Side-chain substitutions in a minibinder against a Streptomyces Uma2 family endonuclease

The target was a Uma2 family endonuclease from Streptomyces, possibly a single domain of the full protein.

Target sequence: MVEPWSKGYYLRAMRSLRAQLEPHVPTGTIVDSSPYLFTFPDQERAFGPDVFVASEKAFDTEARYTDGEALVLVAELSSATTRNVDWSDKLLVYAKAGVAVYLLLDMQAQAVSVFSDPAPEGYRTRKTCQFGKTLHLPPPFDFELGTTAFDKPSKNEG

Starting minibinder, 83 residues: SDRGWFVVNAGNRLFVPENPEELVAFLRRNPDAVGPVSDRKLEELKDWAARNGYRLTADEPQKSKKGHSVYVLDASHVRRVSR

Folding the sequences together gives this model.
């Protein structure tokens, strides 16, 4: 079953995230949010993350997918109604692949978590804040991420 | 490792098929979906396909430094032969 198009404010959140990441990405990497597949052979998985920072050389291919070890950062937008084993599986796969930073934007709870310090058992560090506050992104990004743009649109009349 | 079946589509939506039949049905109905499979799973799926009227093909795998392979299967890799 094909999901409908993303809500408008999800697109706004992704655009804000990309724009804030752009000046802080490591040399030789790019930030993007196109549908593109990253593979994880050790985990028998492949994902198309909502927003990513990855080595630019990884895209010098005719294949419709590339090695997930090229990823430096992944951000996923998730609603509370879709949390399940698959989300836990995804988080562990990224950690085992050495993805330095994983951002989980919980659009229903309006909170963002940053996971870092990847290890075979998972990420060793986690920090969470509500949308509207700043969140420090650890190395290699090392800046304060603004999260006000991630909020749901206000209703004037409810 | 010995993981279950898995599918992801272009919208980054996840589906966990319970068996080869469900995997094949999902891939055939959803042209933007892919199923990553290991060597072992690919052989299992080929055996299932042969018994169930399908021809399974695969492109070159993505390989890890540890030598593990993953094959990215989509609708073009699973063709019905009896219809």
């Amino acid at each position: 079953m094909v999901e409908p198009w993303s809500k408008g404010y999800y697109l706004r959140a992704m655009r804000s995230l990309r724009a804030q990441l752009e000046p802080h990405v490591p040399t030789g990497t790019i930030v993007d949010s196109s549908p593109y597949l990253f593979t994880f052979p050790d985990q028998e998985r492949a994902f198309g993350p909502d927003v990513f920072v990855a080595s630019e050389k990884a895209f010098d291919t005719e294949a419709r997918y590339t090695d997930g070890e090229a990823l430096v950062l992944v951000a996923e937008l998730s609603s509370a109604t879709t949390r399940n084993v698959d989300w836990s599986d995804k988080l562990l796969v990224y950690a085992k692949a050495g993805v330095a930073v994983y951002l989980l934007l919980d659009m229903q709870a309006q909170a963002v978590s940053v996971f870092s310090d990847p290890a075979p058992e998972g990420y060793r560090t986690r920090k969470t804040c509500q949308f509207g506050k700043t969140l420090h992104l650890p190395p290699p990004f090392d800046f304060e991420l603004g999260t006000t743009a991630f909020d749901k649109p206000s209703k004037n009349e409810g | 490792s010995d993981r279950g079946w898995f599918v992801v589509n272009a919208g980054n939506r996840l589906f966990v098929p319970e068996n080869p039949e469900e995997l094949v049905a999902f891939l055939r109905r959803n042209p933007d979906a892919v199923g990553p499979v290991s060597d072992r799973k690919l052989e299992e799926l080929k055996d299932w396909a042969a018994r169930n009227g399908y021809r399974l093909t695969a492109d070159e795998p993505q390989k890890s430094k540890k030598g593990h392979s993953v094959y990215v299967l989509d609708a073009s890799h699973v063709r019905r032969v009896s219809r």

The site centred on target residues Leu37 to Gly48, where acidic Asp42 and Glu44 lay among Thr39, Pro41, Arg45 and Phe47, with Tyr65, Glu76, Asp89 and Lys90 also within the binder's reach. All structures and binding outcomes were computed, and none was measured experimentally. Each round made substitutions in the current lead, the best design up to that point, which was initially the starting minibinder.

1. With R3I and L14I, predicted binding came out weaker than for the current lead. The binder's loop residue Arg3 had formed a salt bridge with target Asp89 and a hydrogen bond to the Gln43 backbone, neither of which isoleucine could supply. On the second strand, Ile14 kept target Phe47 but exchanged Asp86 and Lys90 for Val85. The pose shifted, and the binder's Phe6 lost its packing.

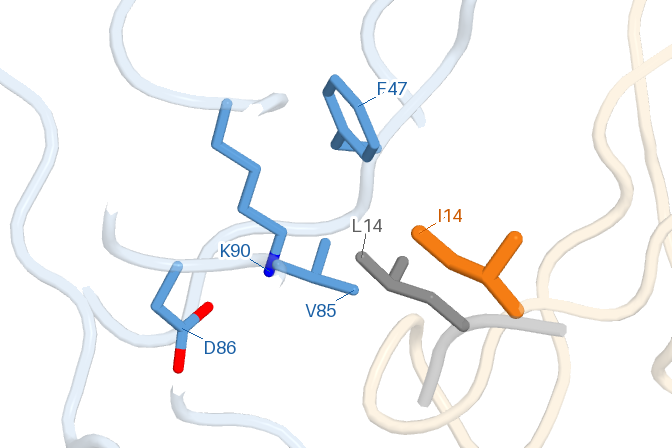
L14I near target Phe47, Val85, Asp86 and Lys90, with the old side chain gray, the new one orange and target residues blue. These views use one predicted model apiece and draw its polar contacts as dashes; the text goes by what most predictions agree on, which may be fewer bonds.

2. Against the current lead, R3I with N12Q was computed to be worse. Asn12, on the binder's second strand, had hydrogen-bonded to target Glu76 and the Gly48 backbone; the longer glutamine bonded to Asp50 instead. Ile3 again made no lasting contact and the pose shifted with similar contact changes, suggesting that removing Arg3 contributed to both results.

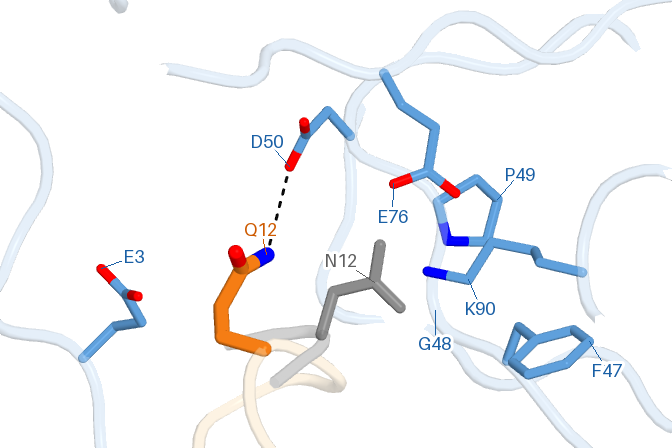
N12Q near target Gly48, Asp50 and Glu76.

3. For N12F with Q62V, the verdict was a large predicted loss. No reliable pose emerged. Phenylalanine could not reproduce the hydrogen bonds of Asn12, while valine replaced a fifth-strand glutamine that had rested against target Thr39 and Tyr65. Either could have been responsible.

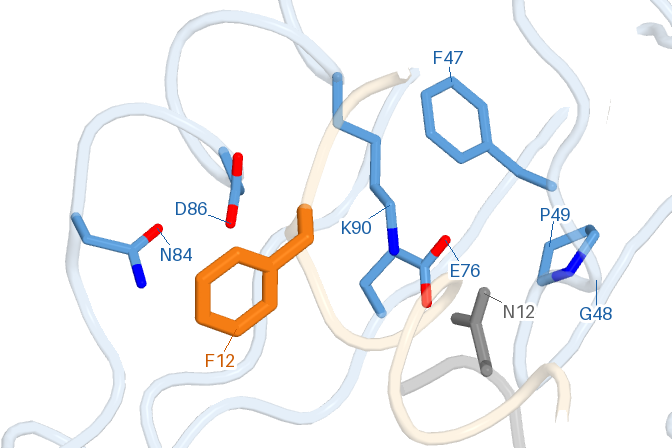
N12F laid onto the earlier pose, near target Phe47, Gly48 and Glu76.

4. With S38L and K66L, modelled binding came out far weaker, and the binder could not be placed with confidence. Its Ser38 had lain against target Glu44, hydrogen-bonding through its backbone, and Lys66 had grazed Asp42. Leucines in these two loops were plausibly poor neighbours for the acidic side chains.

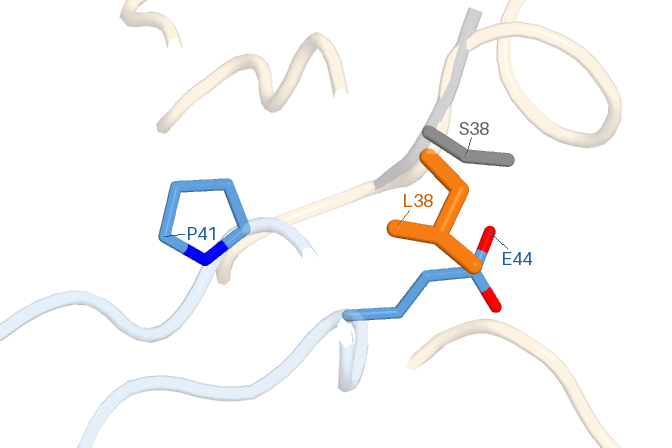
S38L laid onto the earlier pose, near target Pro41 and Glu44.

5. Relative to the current lead, V7A was predicted to be better, and it was carried forward. Neither valine nor alanine at this first-strand position touched the target consistently, so direct contacts did not explain the gain. The smaller side chain may have changed how the binder's own core settled.

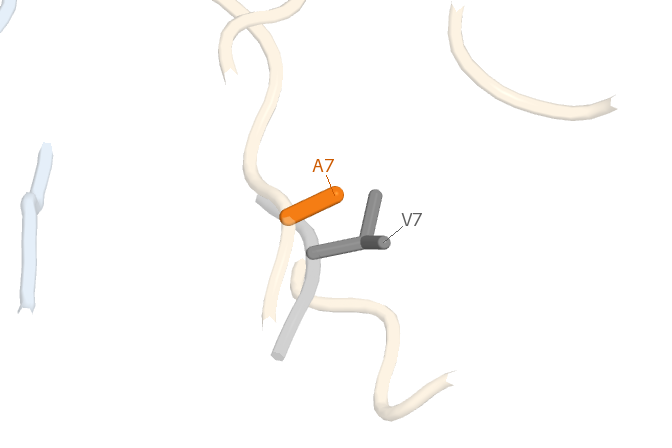
V7A, with no target residue close enough to be drawn.

6. The computed verdict on N12L with Q62Y was a large loss. No dependable pose was found. In the current lead, Gln62 hydrogen-bonded to target Thr39 and lay against Pro41, where tyrosine may have been too bulky. Leucine, however, also removed the polar group through which Asn12 engaged target Gly48 and Glu76.

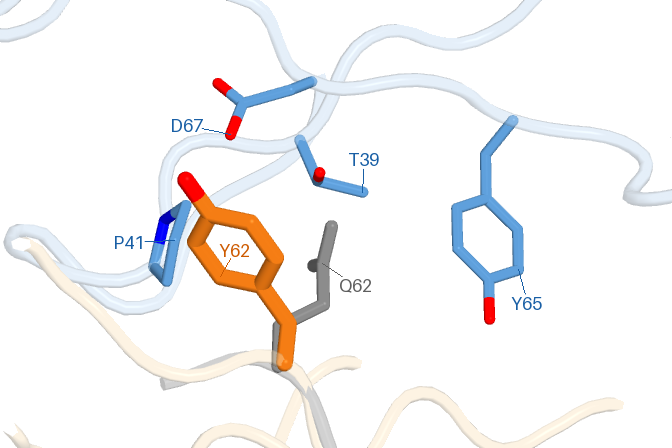
Q62Y laid onto the earlier pose, near target Thr39, Pro41 and Tyr65.

7. With N12L and K41E, predicted binding came out far weaker, again without a credible pose. Besides the loss of the Asn12 hydrogen bonds, the charge was reversed at Lys41, on the binder's second helix, which had formed a salt bridge with target Glu44. A glutamate there would be expected to repel that former partner.

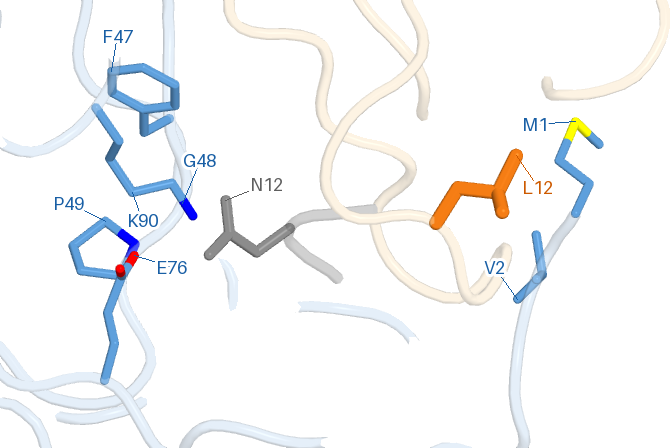
N12L laid onto the earlier pose, near target Phe47, Gly48 and Glu76.

8. Compared with the current lead, P31H with P36H was modelled as far worse. The placement of the binder became uncertain. Its loop residue Pro31 had made a backbone hydrogen bond to target Arg64, and Pro36, on the third strand, had rested on Glu44 and Arg45. The histidines added bulk and removed proline's backbone restraint, either of which might have disturbed the fit.

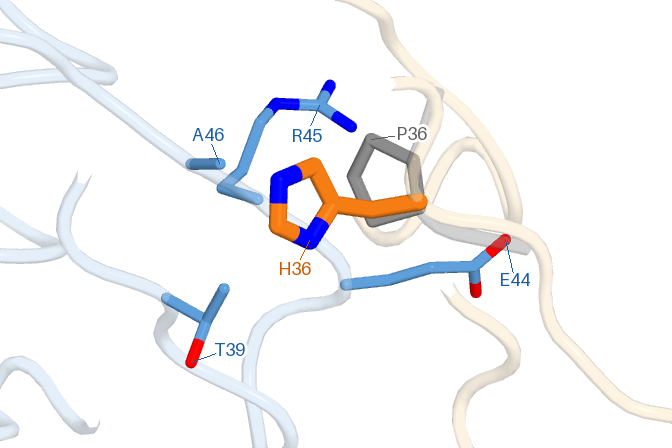
P36H laid onto the earlier pose, near target Glu44, Arg45 and Ala46.

9. F6E with V72W returned a large predicted loss. In a binder loop, Glu6 gained a salt bridge with target Arg45 but gave up the aromatic packing on Phe47. On the sixth strand, Trp72 reached beyond target Tyr65 to Thr39, Arg45 and Ala46. Meanwhile, the binder's Arg3 lost its bridge to Asp89 and Leu14 left Phe47, so the new contacts apparently failed to compensate for those displaced.

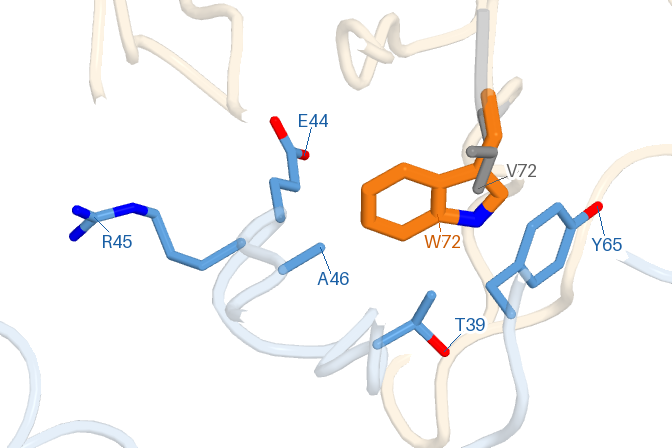
V72W near target Thr39, Arg45, Ala46 and Tyr65.

10. With R13Q and Q62S, computed binding came out stronger, and the variant became the current lead. On the second strand, Gln13 kept target Val2 and added Glu3. Ser62 retained the hydrogen bond to target Thr39 and lay against Tyr65 instead of Pro41. The binder's Glu60 backbone now bonded to Tyr65, while Val70 met Thr39 and Val72 met Leu37. A shorter residue at 62 may have let these strands sit closer, although the two substitutions were not separated.

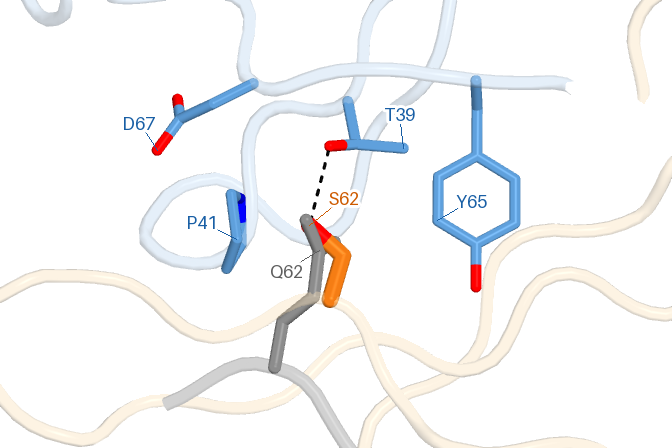
Q62S near target Thr39, Pro41 and Tyr65.

11. Set against the current lead, N9D with K65L was predicted to be far worse. The binder's first-strand position 9 had no persistent target contact before or after, and its loop residue Lys65 had only brushed target Glu69. These contacts did not account for the result, although both substitutions made the binder more negative opposite a site rich in acids.

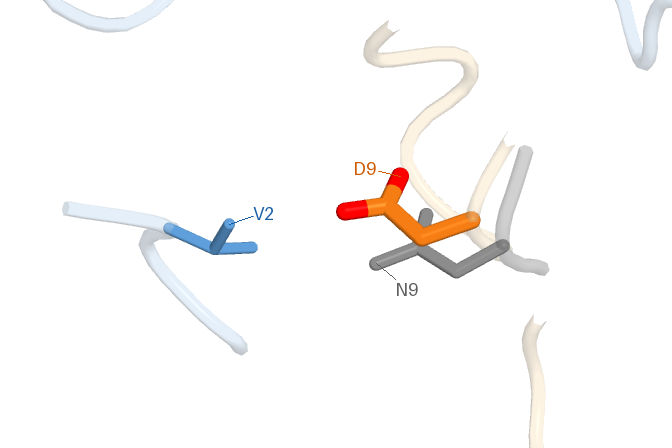
N9D near target Val2.

12. The verdict on V16L with V70L was a predicted gain, and both were retained. On the sixth strand, Leu70 covered the same target residues as valine, Thr39, Pro41 and Glu44, perhaps filling the space more fully. Loop position 16 merely traded a glancing contact with target Asp86 for one with Arg45. The binder's Arg3 gained packing on Glu44, while Pro36 left Glu44 and Arg45 and Ser38 lost its backbone hydrogen bond. Neither leucine could be credited alone.

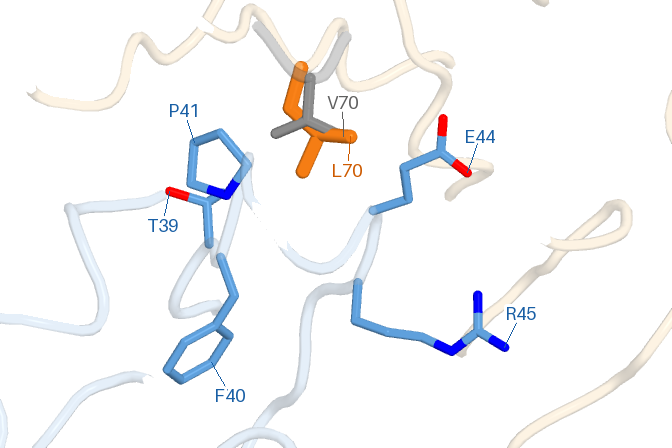
V70L near target Thr39, Pro41 and Glu44.

13. With F15H, modelled binding came out about equal to that of the current lead, which was kept. Phe15, on the binder's second strand, had touched target Val2, whereas histidine had no regular partner; neighbouring Leu14 exchanged target Val85 for Asp86. The contact with the target's N-terminus therefore seemed to contribute little.

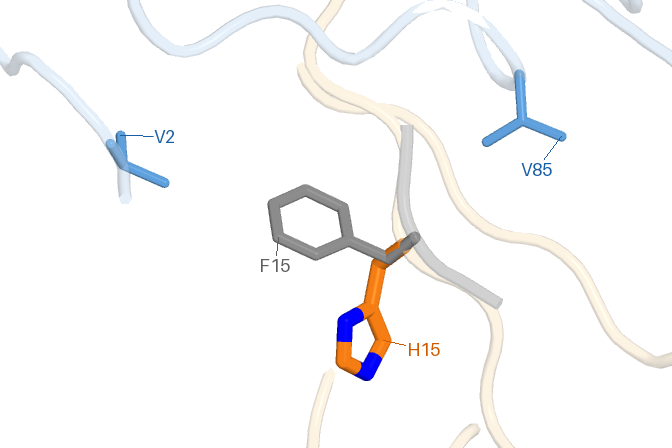
F15H near target Val2 and Val85.

14. Beside the current lead, P36A with H77Q was computed to be worse. Alanine lost the packing of Pro36 on target Ala46, although Gln77, in a binder loop, gained a hydrogen bond to Arg64. The binder's Phe6 moved off Phe47, Leu14 off Lys90 and Val34 off Leu37. This lost packing probably outweighed the new contacts.

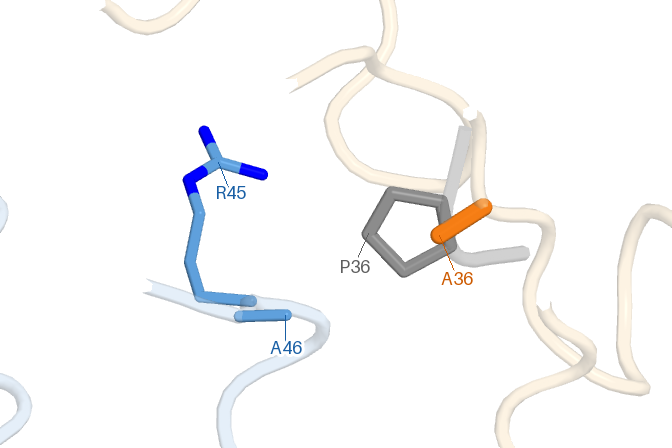
P36A near target Arg45 and Ala46.

15. For N12K with E43Q, the outcome was a predicted loss. Lys12 formed a salt bridge with target Asp50 and a hydrogen bond to the Pro49 backbone, but surrendered those to Gly48 and Glu76, and the binder's Leu14 again left Lys90. Position 43, on the binder's second helix, engaged nothing consistently, which made lysine the likelier cause.

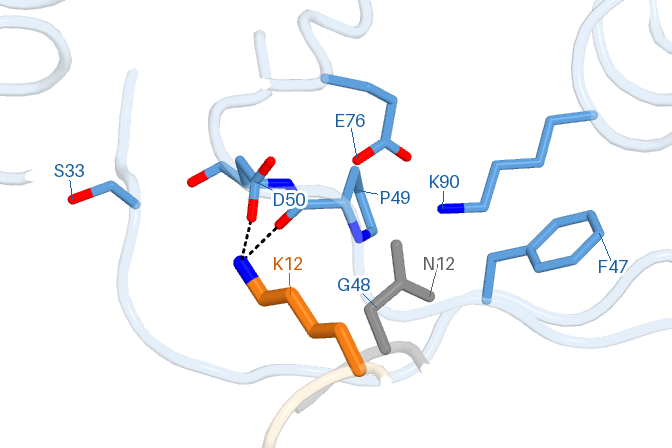
N12K near target Gly48, Pro49, Asp50 and Glu76.

16. With S62A, predicted binding came out level with the current lead, so serine stayed. Alanine still rested on target Thr39 but lost the hydrogen bond to it and the contact with Tyr65. The hydroxyl thus appeared dispensable, consistent with small size mattering more at this position.

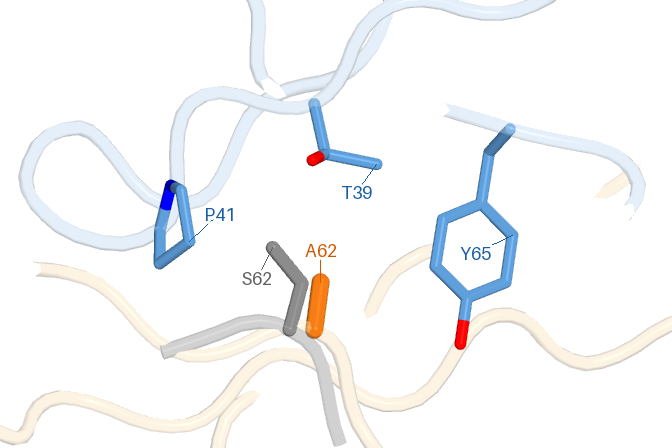
S62A near target Thr39, Pro41 and Tyr65.

17. Relative to the current lead, N12K with H68R was modelled as far worse. Lys12 made the same contacts as in round 15. On the sixth strand, His68 had lain against target Pro41 and hydrogen-bonded to Asp42, whereas arginine scarcely reached either. The deeper loss suggested that a positive charge could not replace the fit of the histidine ring.

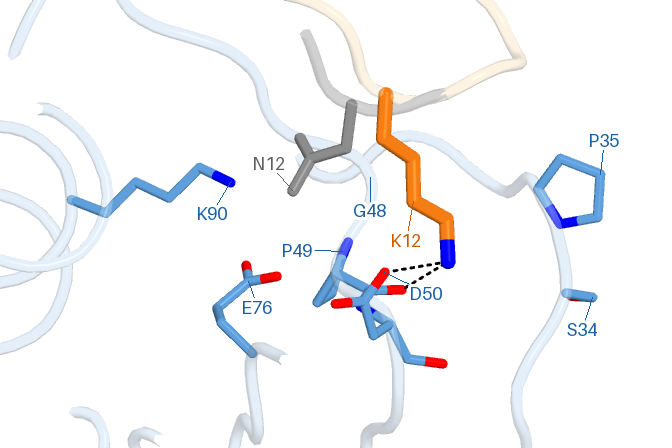
N12K near target Pro35, Gly48, Asp50 and Glu76.

18. The computed verdict on K63L with S64T was a large loss. On the fifth strand, Leu63 packed against target Pro41 and Asp67, which lysine had only skimmed, but Thr64 lost both the serine's contact with Pro41 and its hydrogen bond to Asp42. The binder's Glu60 and Ser62 also lost their hydrogen bonds, suggesting that the bulkier pair had displaced the strand.

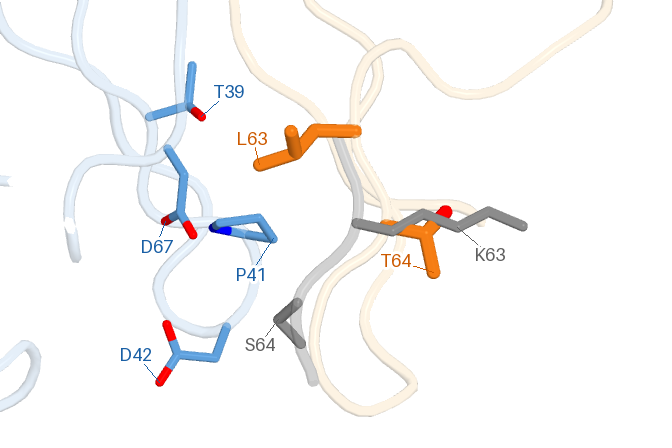
K63L and S64T near target Thr39, Pro41, Asp42 and Asp67.

The best design overall came from round 12 and carried V7A, R13Q, V16L, Q62S and V70L. Its predicted binding was far better than that of the starting minibinder, and its interface was modelled with confidence.

Final sequence: SDRGWFAVNAGNQLFLPENPEELVAFLRRNPDAVGPVSDRKLEELKDWAARNGYRLTADEPSKSKKGHSLYVLDASHVRRVSR

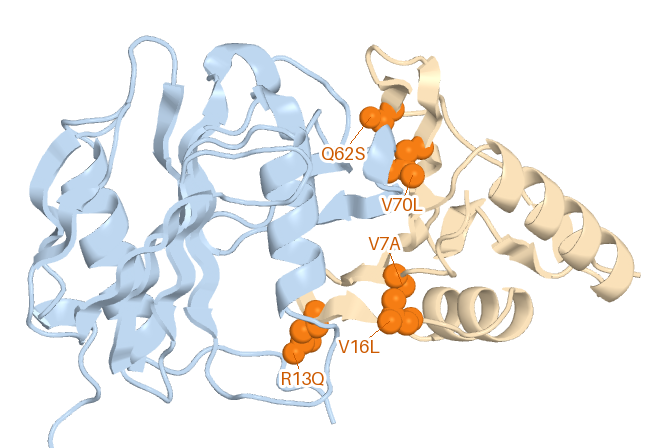
The final complex, with the target pale blue, the binder pale orange and side chains that differ from the start as orange spheres.

Taken together, the predictions favored short polar side chains at binder positions 12 and 64: asparagine for target Gly48 and Glu76, and serine for Asp42, supported by His68. They favored positive charges at Arg3 and Lys41, facing target Asp89 and Glu44. Nonpolar packing came from Phe6 and Leu14 on target Phe47, Pro36 on Ala46, Leu70 on Thr39 and Pro41, and Val34 and Val72 on Leu37. Small residues suited binder positions 7 and 62, while position 15 tolerated histidine.

The predictions disfavored replacing Asn12 with longer or nonpolar residues, removing positive charge near the target's acids, and adding bulk at binder positions 36, 38, 64 or 72. These cautions were inferred from paired substitutions, but they shared a pattern: a new salt bridge or broader contact seldom made up for disturbing the existing fit.